User: The target is the RNA-binding protein KhpA from Actinomycetota.

Target sequence: MLSAALEHVVKGIVDEPDEVRIDESTGPRGDVLEVHVAEGDRGRVIGRGGRTAKALRTVVSALANGRRVRVDVADD

Starting nanobody, numbered sequentially: QLQLVESGGGLVQAGGSMRLSCAASRNIDDYVVGWHRQAPGKQRELVAKIIAHYTKYADSVKGRFTISRDNTKNTVYLQMNSLKVEDTAVYYCAAREYYEDDYYWGQGTQVTVSS

The predicted pose of the binder on its target:
């Protein structure tokens, strides 16, 4: 499952792994994965210049086997 | 540069409905698009957001507001039902790329709910 894989990776990055949740939604235009972390962990998941978030998208896309996947780090 | 133009605001009585529109200057399919509002003397708050088909709402508006999009018009809508005086605010359309924290903002549209 894409959401389980992403959750596992994100828990390895953050200070509060118990606050990590992944909302997954499937639609005709592909999948959306919404990453929720503790407020203080959001910067770790995005990373400098968005590098970490881009890397997460790359990994998820590789696992998606050709499906369109959008990964967003929630800001709420 | 992405430009966003809000429309549809105005005066409405409590219990009424209103639909806001956010027209984008180009395709926004790969953007996180949202509606934020700022009441007088208060901080701006997220009301609703949409990513492709995925939607999320502030608790204060769940069940009353609906965000949607029309890809053929590069437009995102906020349908507001069962309006309350507390919904009175300037409503802003905002958009950002998935991996960014910086938003492009519209100019805002006033919504005034009278009792």
């Amino acid at each position: 499952m894409l959401s389980a894989a992403l959750e596992h990776v994100v828990k390895g990055i953050v200070d509060e792994p118990d606050e990590v949740r992944i909302d997954e939604s499937t639609g005709p235009r592909g999948d959306v994965l919404e990453v929720h972390v503790a407020e203080g962990d959001r910067g770790r998941v995005i990373g400098r210049g968005g590098r970490t978030a881009k890397a997460l998208r790359t990994v998820v896309s590789a696992l998606a086997n050709g499906r369109r996947v959008r990964v967003d780090v929630a800001d709420d | 540069q992405l430009q966003l133009v809000e429309s549809g605001g105005g005066l409405v009585q409590a219990g009424g409905s209103m639909r806001l529109s956010c027209a984008a200057s180009r395709n926004i399919d790969d953007y996180v698009v949202g509606w934020h509002r700022q009441a007088p003397g208060k901080q701006r708050e997220l009301v609703a957001k949409i990513i492709a088909h995925y939607t999320k709402y502030a608790d204060s508006v769940k069940g009353r507001f609906t965000i949607s999009r029309d890809n053929t018009k590069n437009t995102v809508y906020l349908q507001m039902n069962s309006l309350k005086v507390e919904d009175t605010a300037v409503y802003y359309c905002a958009a950002r790329e998935y991996y960014e924290d910086d938003y492009y903002w519209g100019q805002g549209t006033q919504v005034t709910v009278s009792s």

All structures and shifts in binding are computed predictions, unconfirmed by measurement.

What happens when the nanobody gets Tyr54→Gly, Lys56→Arg, Tyr99→Trp and Asp101→Gly?

Reply: This mutant is computed to be strongly unfavorable, and no reliable binding arrangement emerges. The glycines remove the ring that rests on target Ser25, Val32 and Glu34 and the charge that pairs with target Arg42, though no single change can be blamed. The starting design remains the current lead.

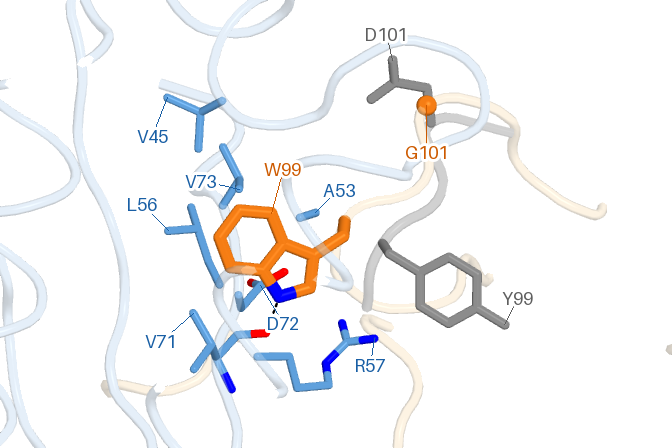
Tyr99→Trp and Asp101→Gly near target Ala53, Arg57 and Val71, with old side chains gray, new ones orange and target residues blue. In every panel, a dashed line is a polar contact in that particular model; a bond that most other predictions lack is treated as absent in the text.

User: What about Ile51→Leu, Ala52→Leu, Tyr98→Phe and Tyr99→Trp?

Reply: The set is computed to be highly unfavorable, with the binder's placement uncertain. The original residues lie against target Val32, Arg70, Asp72 and the helix around Arg57. Phe98 lacks the hydroxyl that probably bonds to target Arg70, but the other shape changes may matter too.

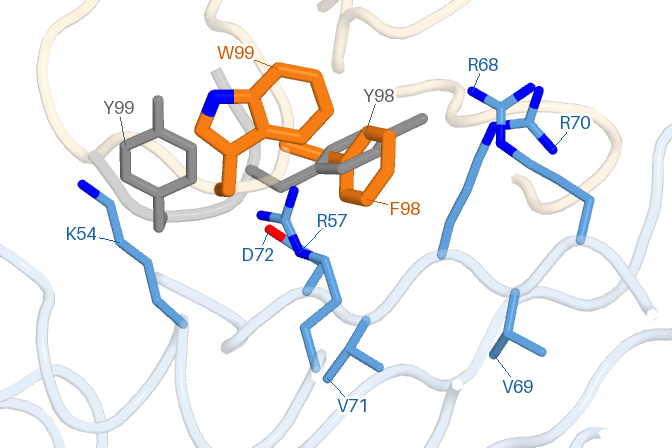
Tyr98→Phe and Tyr99→Trp, laid onto the earlier pose, near target Arg57 and Arg70.

User: And Tyr54→Phe, Lys56→Met, Tyr98→Val and Asp101→Glu?

Reply: Together they are computed to be very unfavorable, yielding no dependable complex. Met56 cannot keep the salt bridge to target Asp76, and the Val98 side chain cannot hydrogen-bond to target Arg70. Either loss could contribute.

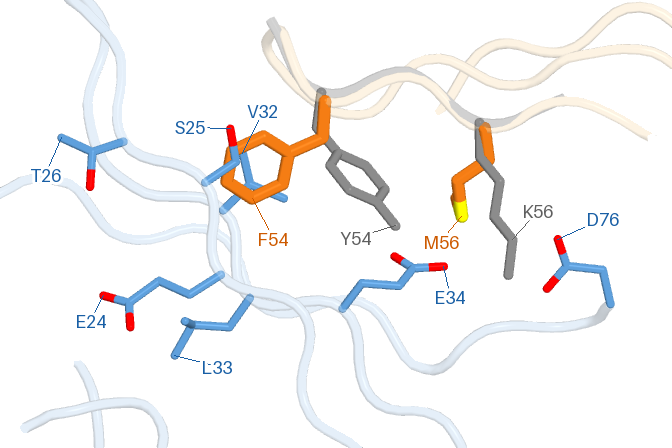
Tyr54→Phe and Lys56→Met, overlaid on the earlier pose, with target Val32, Glu34 and Asp76.

User: How do Asp30→Gln, Arg96→Tyr, Tyr98→Thr and Tyr99→Asp fare?

Reply: They are computed to be strongly unfavorable, and the new contacts are unclear. The binder gives up charges that pair Asp30 with target Arg68 and Arg96 with target Asp72 and Asp75. It also sheds aromatic packing, so the cause cannot be isolated.

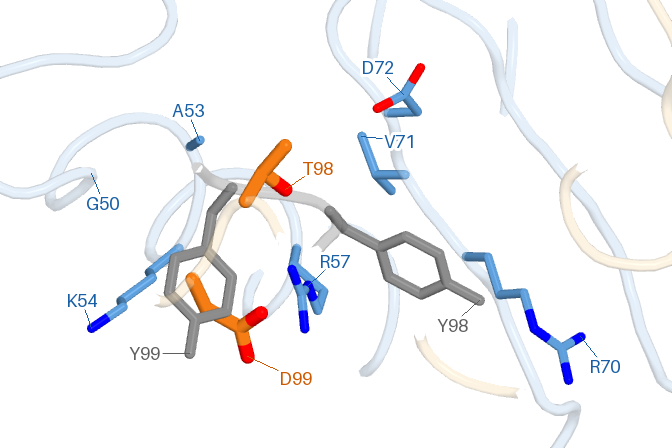
Tyr99→Asp and Tyr98→Thr on the earlier pose, beside target Lys54, Arg57 and Arg70.

User: What do Asp29→Glu, Ile51→Leu, Tyr98→Gln and Asp101→Thr do?

Reply: This combination is computed to be favorable and becomes the current lead. Binder Asp29 only grazes target Arg29, whereas the longer Glu29 forms a salt bridge with it. Leu51 stays on target Val32 and trades target Asp72 for Arg70, against which binder Gln98 rests without tyrosine's hydrogen bond.

There are losses too: Thr101 drops the salt bridge to target Arg42, and binder Lys49 drops its bridge to target Asp72. The credit belongs to the set as a whole.

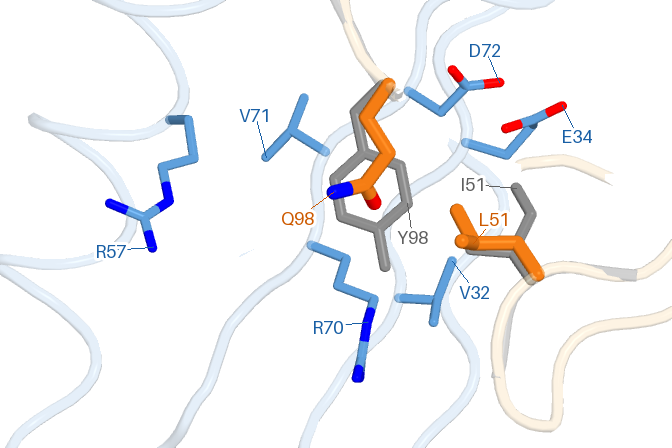
Ile51→Leu and Tyr98→Gln with target Val32, Arg70 and Asp72.

User: From there, what about Leu51→Ile, Ala52→Leu, Gln98→Glu and Tyr99→Trp?

Reply: The result is computed to be about neutral, so the current lead stays. Glu98 adds a salt bridge to target Arg70, and Trp99 reaches beyond tyrosine's patch to target Leu6, Leu56, Val60 and Val73. The contacts do not explain why this brings no predicted gain.

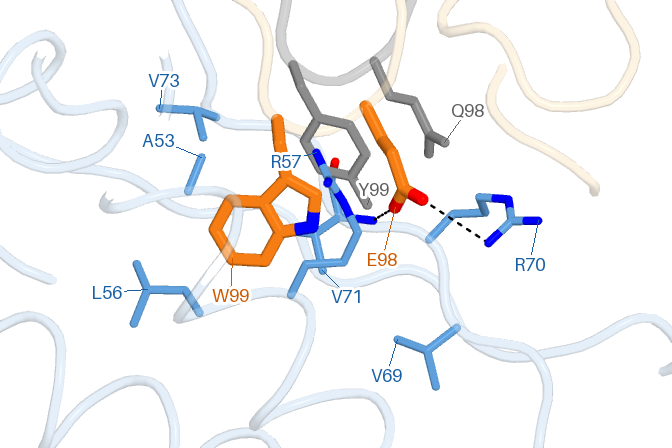
Tyr99→Trp and Gln98→Glu near target Leu56, Arg70 and Val73.

User: And Asp30→Arg, Lys49→Ala, Tyr54→Asp and Tyr103→Phe?

Reply: This mutant is computed to be highly unfavorable, with no trustworthy bound structure. Charge mismatch is a plausible cause. Arg30 replaces an acid paired with target Arg70, Ala49 removes the partner of target Glu34 and Asp76, and Asp54 puts an acid where tyrosine meets target Asp23 and Glu34.

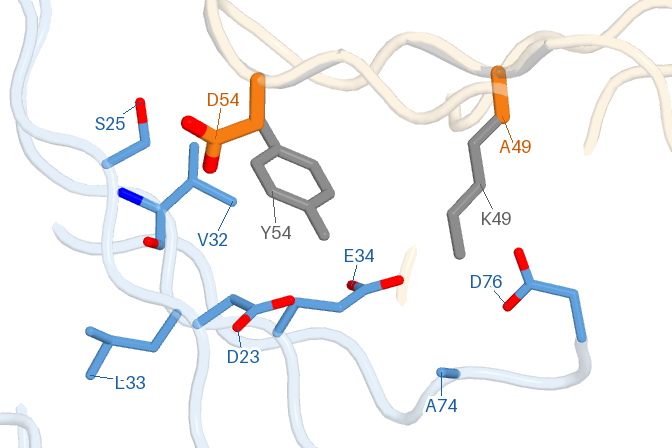
Tyr54→Asp and Lys49→Ala, laid onto the earlier pose, near target Asp23, Glu34 and Asp76.

User: What comes of Glu29→Asp, Tyr54→Lys, Gln98→Phe and Tyr99→Trp?

Reply: The effect is computed to be strongly unfavorable. Lys54 forms salt bridges with target Asp23 and Glu34 but loses tyrosine's packing, while binder Lys49 lets go of that same glutamate. Phe98 gains contact with target Asp72, and Trp99 with target Leu56 and Val73, which apparently does not compensate.

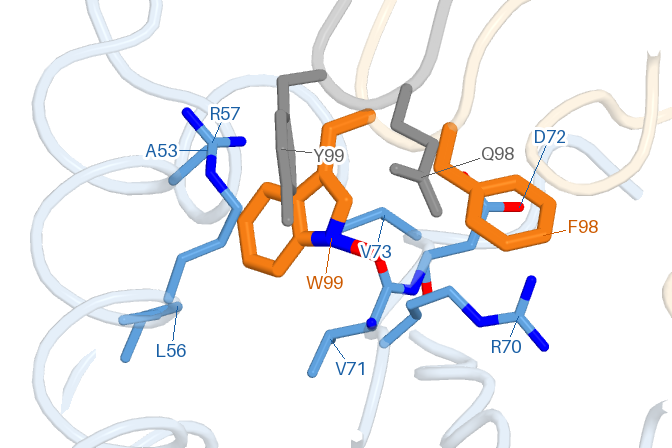
Tyr99→Trp and Gln98→Phe beside target Leu56, Arg70 and Asp72.

User: What does Tyr54→Gln do alone?

Reply: It is computed to be very unfavorable, leaving no convincing fit. In the current lead, this CDR2 tyrosine lies across target Asp23, Ser25, Val32 and Glu34 and hydrogen-bonds to the aspartate. Glutamine can also form hydrogen bonds, which suggests that the broad ring matters on these strands.

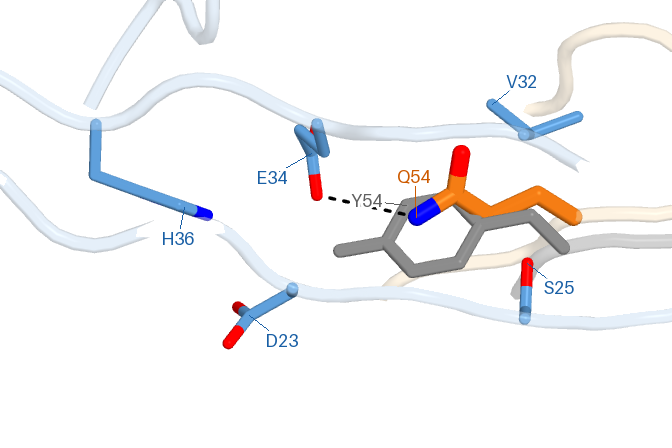
Tyr54→Gln with target Asp23, Ser25, Val32 and Glu34.

User: And Tyr54→Arg?

Reply: Arginine is also computed to be strongly unfavorable, with its contacts unresolved. Target Asp23 and Glu34 offer opposite charges, but attraction alone seems a poor substitute for tyrosine's fit.

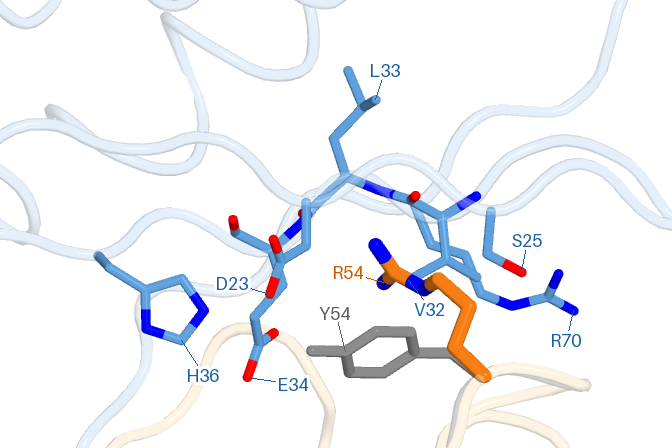
Tyr54→Arg on the earlier pose, near target Asp23, Val32 and Glu34.

User: How does Gln98→Ile fare?

Reply: This CDR3 change is computed to be favorable and joins the current lead. Glutamine rests on target Arg70, while isoleucine touches target Asp72 as well. Even charged residues have nonpolar carbon stems, and isoleucine may cover these better. Elsewhere, binder His53 trades packing on target Ser25 for Pro28, and the backbone of binder Tyr54 bonds to that serine.

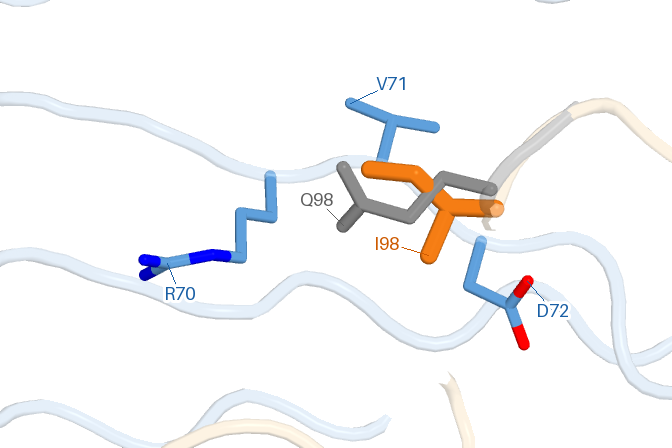
Gln98→Ile beside target Arg70, Val71 and Asp72.

User: What about Tyr54→Gly in that background?

Reply: It is computed to be highly unfavorable, and the binder has no clear placement. Glycine removes both the ring over target Val32 and the hydrogen bond to target Asp23, and it may also loosen the loop.

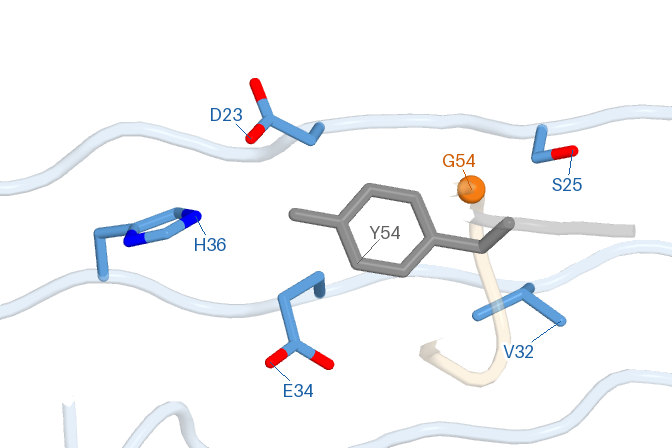
Tyr54→Gly, overlaid on the earlier pose, with target Asp23, Ser25 and Val32.

User: And Leu51→Arg, His53→Val, Arg96→Asn and Tyr99→Val?

Reply: Together these are computed to be very unfavorable, without a reliable complex. Asn96 cannot keep the salt bridges to target Asp72 and Asp75, Val99 offers the target helix less surface, and Arg51 may repel target Arg70. Their effects cannot be separated.

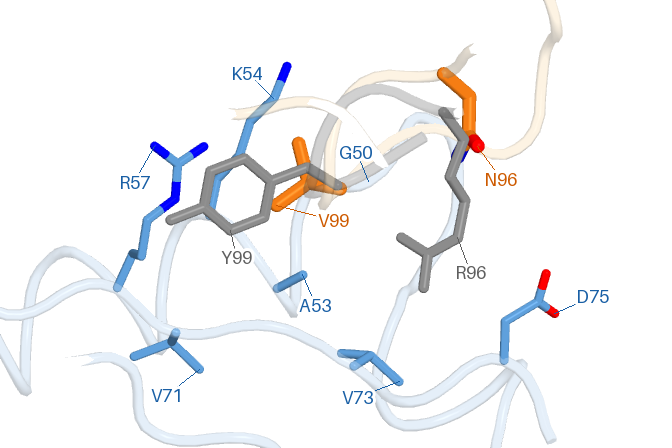
Tyr99→Val and Arg96→Asn near target Ala53, Arg57 and Asp75.

User: What happens with Lys49→Met?

Reply: The change is computed to be strongly unfavorable, leaving the binding geometry uncertain. Lysine forms salt bridges with target Glu34 and Asp76. Methionine is similarly long but neutral, so the positive charge is probably what this acidic patch needs.

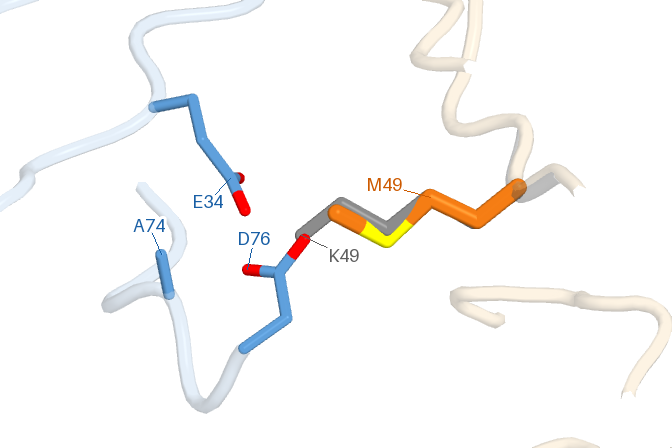
Lys49→Met on the earlier pose, beside target Glu34 and Asp76.

User: And Asp30→Asn?

Reply: It is computed to be roughly neutral and is not carried forward. Salt bridges from this CDR1 position to target Arg68 and Arg70 give way to a hydrogen bond with the latter. A polar group may suffice, perhaps because binder Glu29 pairs with the same arginines in the current lead.

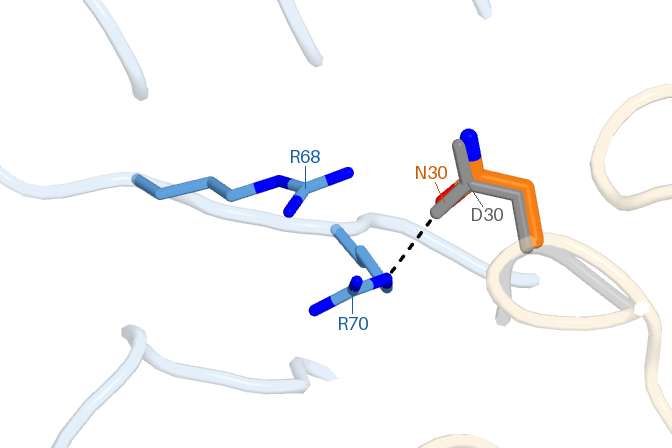
Asp30→Asn with target Arg68 and Arg70.

User: What does Leu51→Phe do?

Reply: Phenylalanine is computed to be highly unfavorable, with no credible bound arrangement. Leucine nestles among target Val32, Arg70 and Asp72, where a larger, rigid ring probably does not fit.

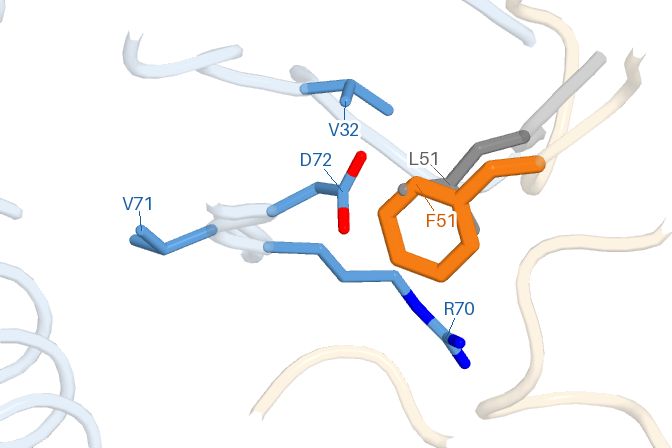
Leu51→Phe near target Val32, Arg70 and Asp72.

User: How about Glu29→Asp, Leu51→Ile, Ile98→Glu and Tyr99→Trp?

Reply: This mutant is computed to be unfavorable. The shorter Asp29 loses the salt bridges to target Arg68 and Arg70. Glu98 pairs with target Arg68 but leaves target Asp72, and binder Tyr54 loses its hold on target Asp23. These losses may outweigh the new contacts of Trp99 with target Leu56 and Val60.

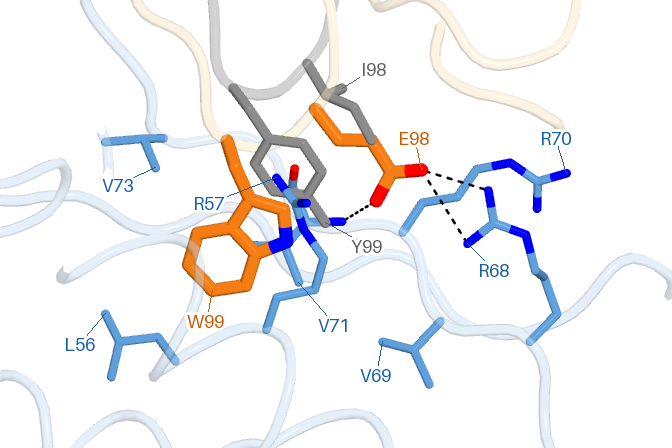
Tyr99→Trp and Ile98→Glu beside target Leu56, Arg68 and Arg70.

User: And Tyr99→Leu?

Reply: Binding is computed to be essentially unchanged, so tyrosine stays. Leucine covers the same target residues, Ala53, Lys54, Arg57 and Val71. It loses the hydrogen bond to target Arg57, while its backbone gains one to target Asp72. An aromatic ring appears optional here.

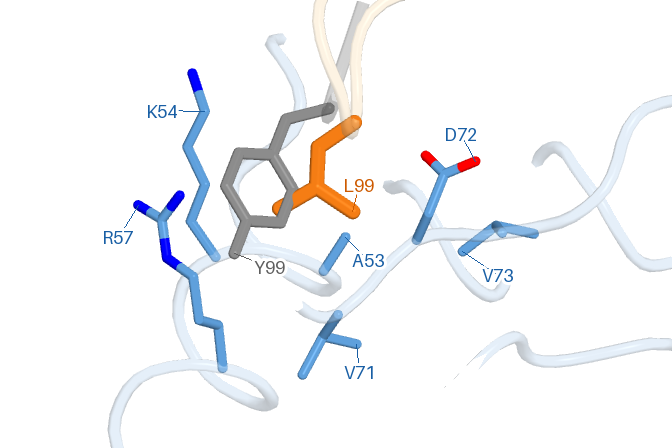
Tyr99→Leu with target Ala53, Lys54, Arg57 and Val71.

User: What about Tyr103→Arg?

Reply: This change is computed to be about neutral and is not kept. A salt bridge to target Asp75 replaces tyrosine's hydrogen bond and packing there, while binder Arg96 loses its bond to the backbone of target Val73. The trade seems even.

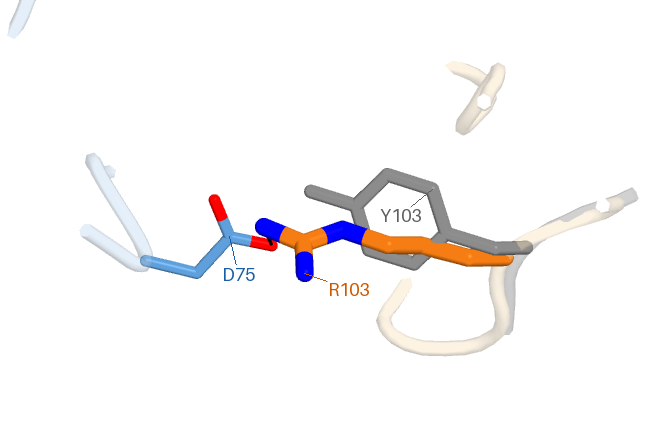
Tyr103→Arg beside target Asp75.

User: Which design comes out best overall?

Reply: The current lead does, carrying Asp29→Glu, Ile51→Leu, Tyr98→Ile and Asp101→Thr. It is computed to be far more favorable than the start, with moderate confidence in the predicted interface.

Its sequence: QLQLVESGGGLVQAGGSMRLSCAASRNIEDYVVGWHRQAPGKQRELVAKILAHYTKYADSVKGRFTISRDNTKNTVYLQMNSLKVEDTAVYYCAAREIYETDYYWGQGTQVTVSS

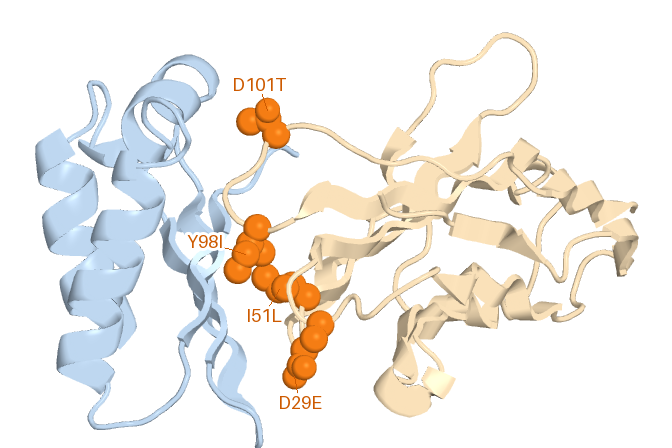
The final complex, with the target pale blue, the binder pale orange and side chains that differ from the start as orange spheres.

User: So what does this target want from a binder?

Reply: The predictions favor well-fitted side chains on the target's strands, flanked by matching charges. Single changes give the clearest support for binder Tyr54 across target Asp23, Ser25, Val32 and Glu34, a positive Lys49 between target Glu34 and Asp76, and aliphatic Leu51 and Ile98 against target Arg70 and Asp72.

The modelled contacts also support binder Glu29 facing target Arg68 and Arg70, and binder Arg96 facing target Asp72 and Asp75, though neither is varied alone. Other binder positions are more forgiving: 30 accepts Asp or Asn, 99 accepts Tyr or Leu against the target helix, and 103 accepts Tyr or Arg.

The predictions argue against replacing the binder's Tyr54, neutralizing Lys49 or putting a bulky ring at 51. Extra contacts are no guarantee either, since no mutant carrying Trp99 improves predicted binding, even when it covers more of the target.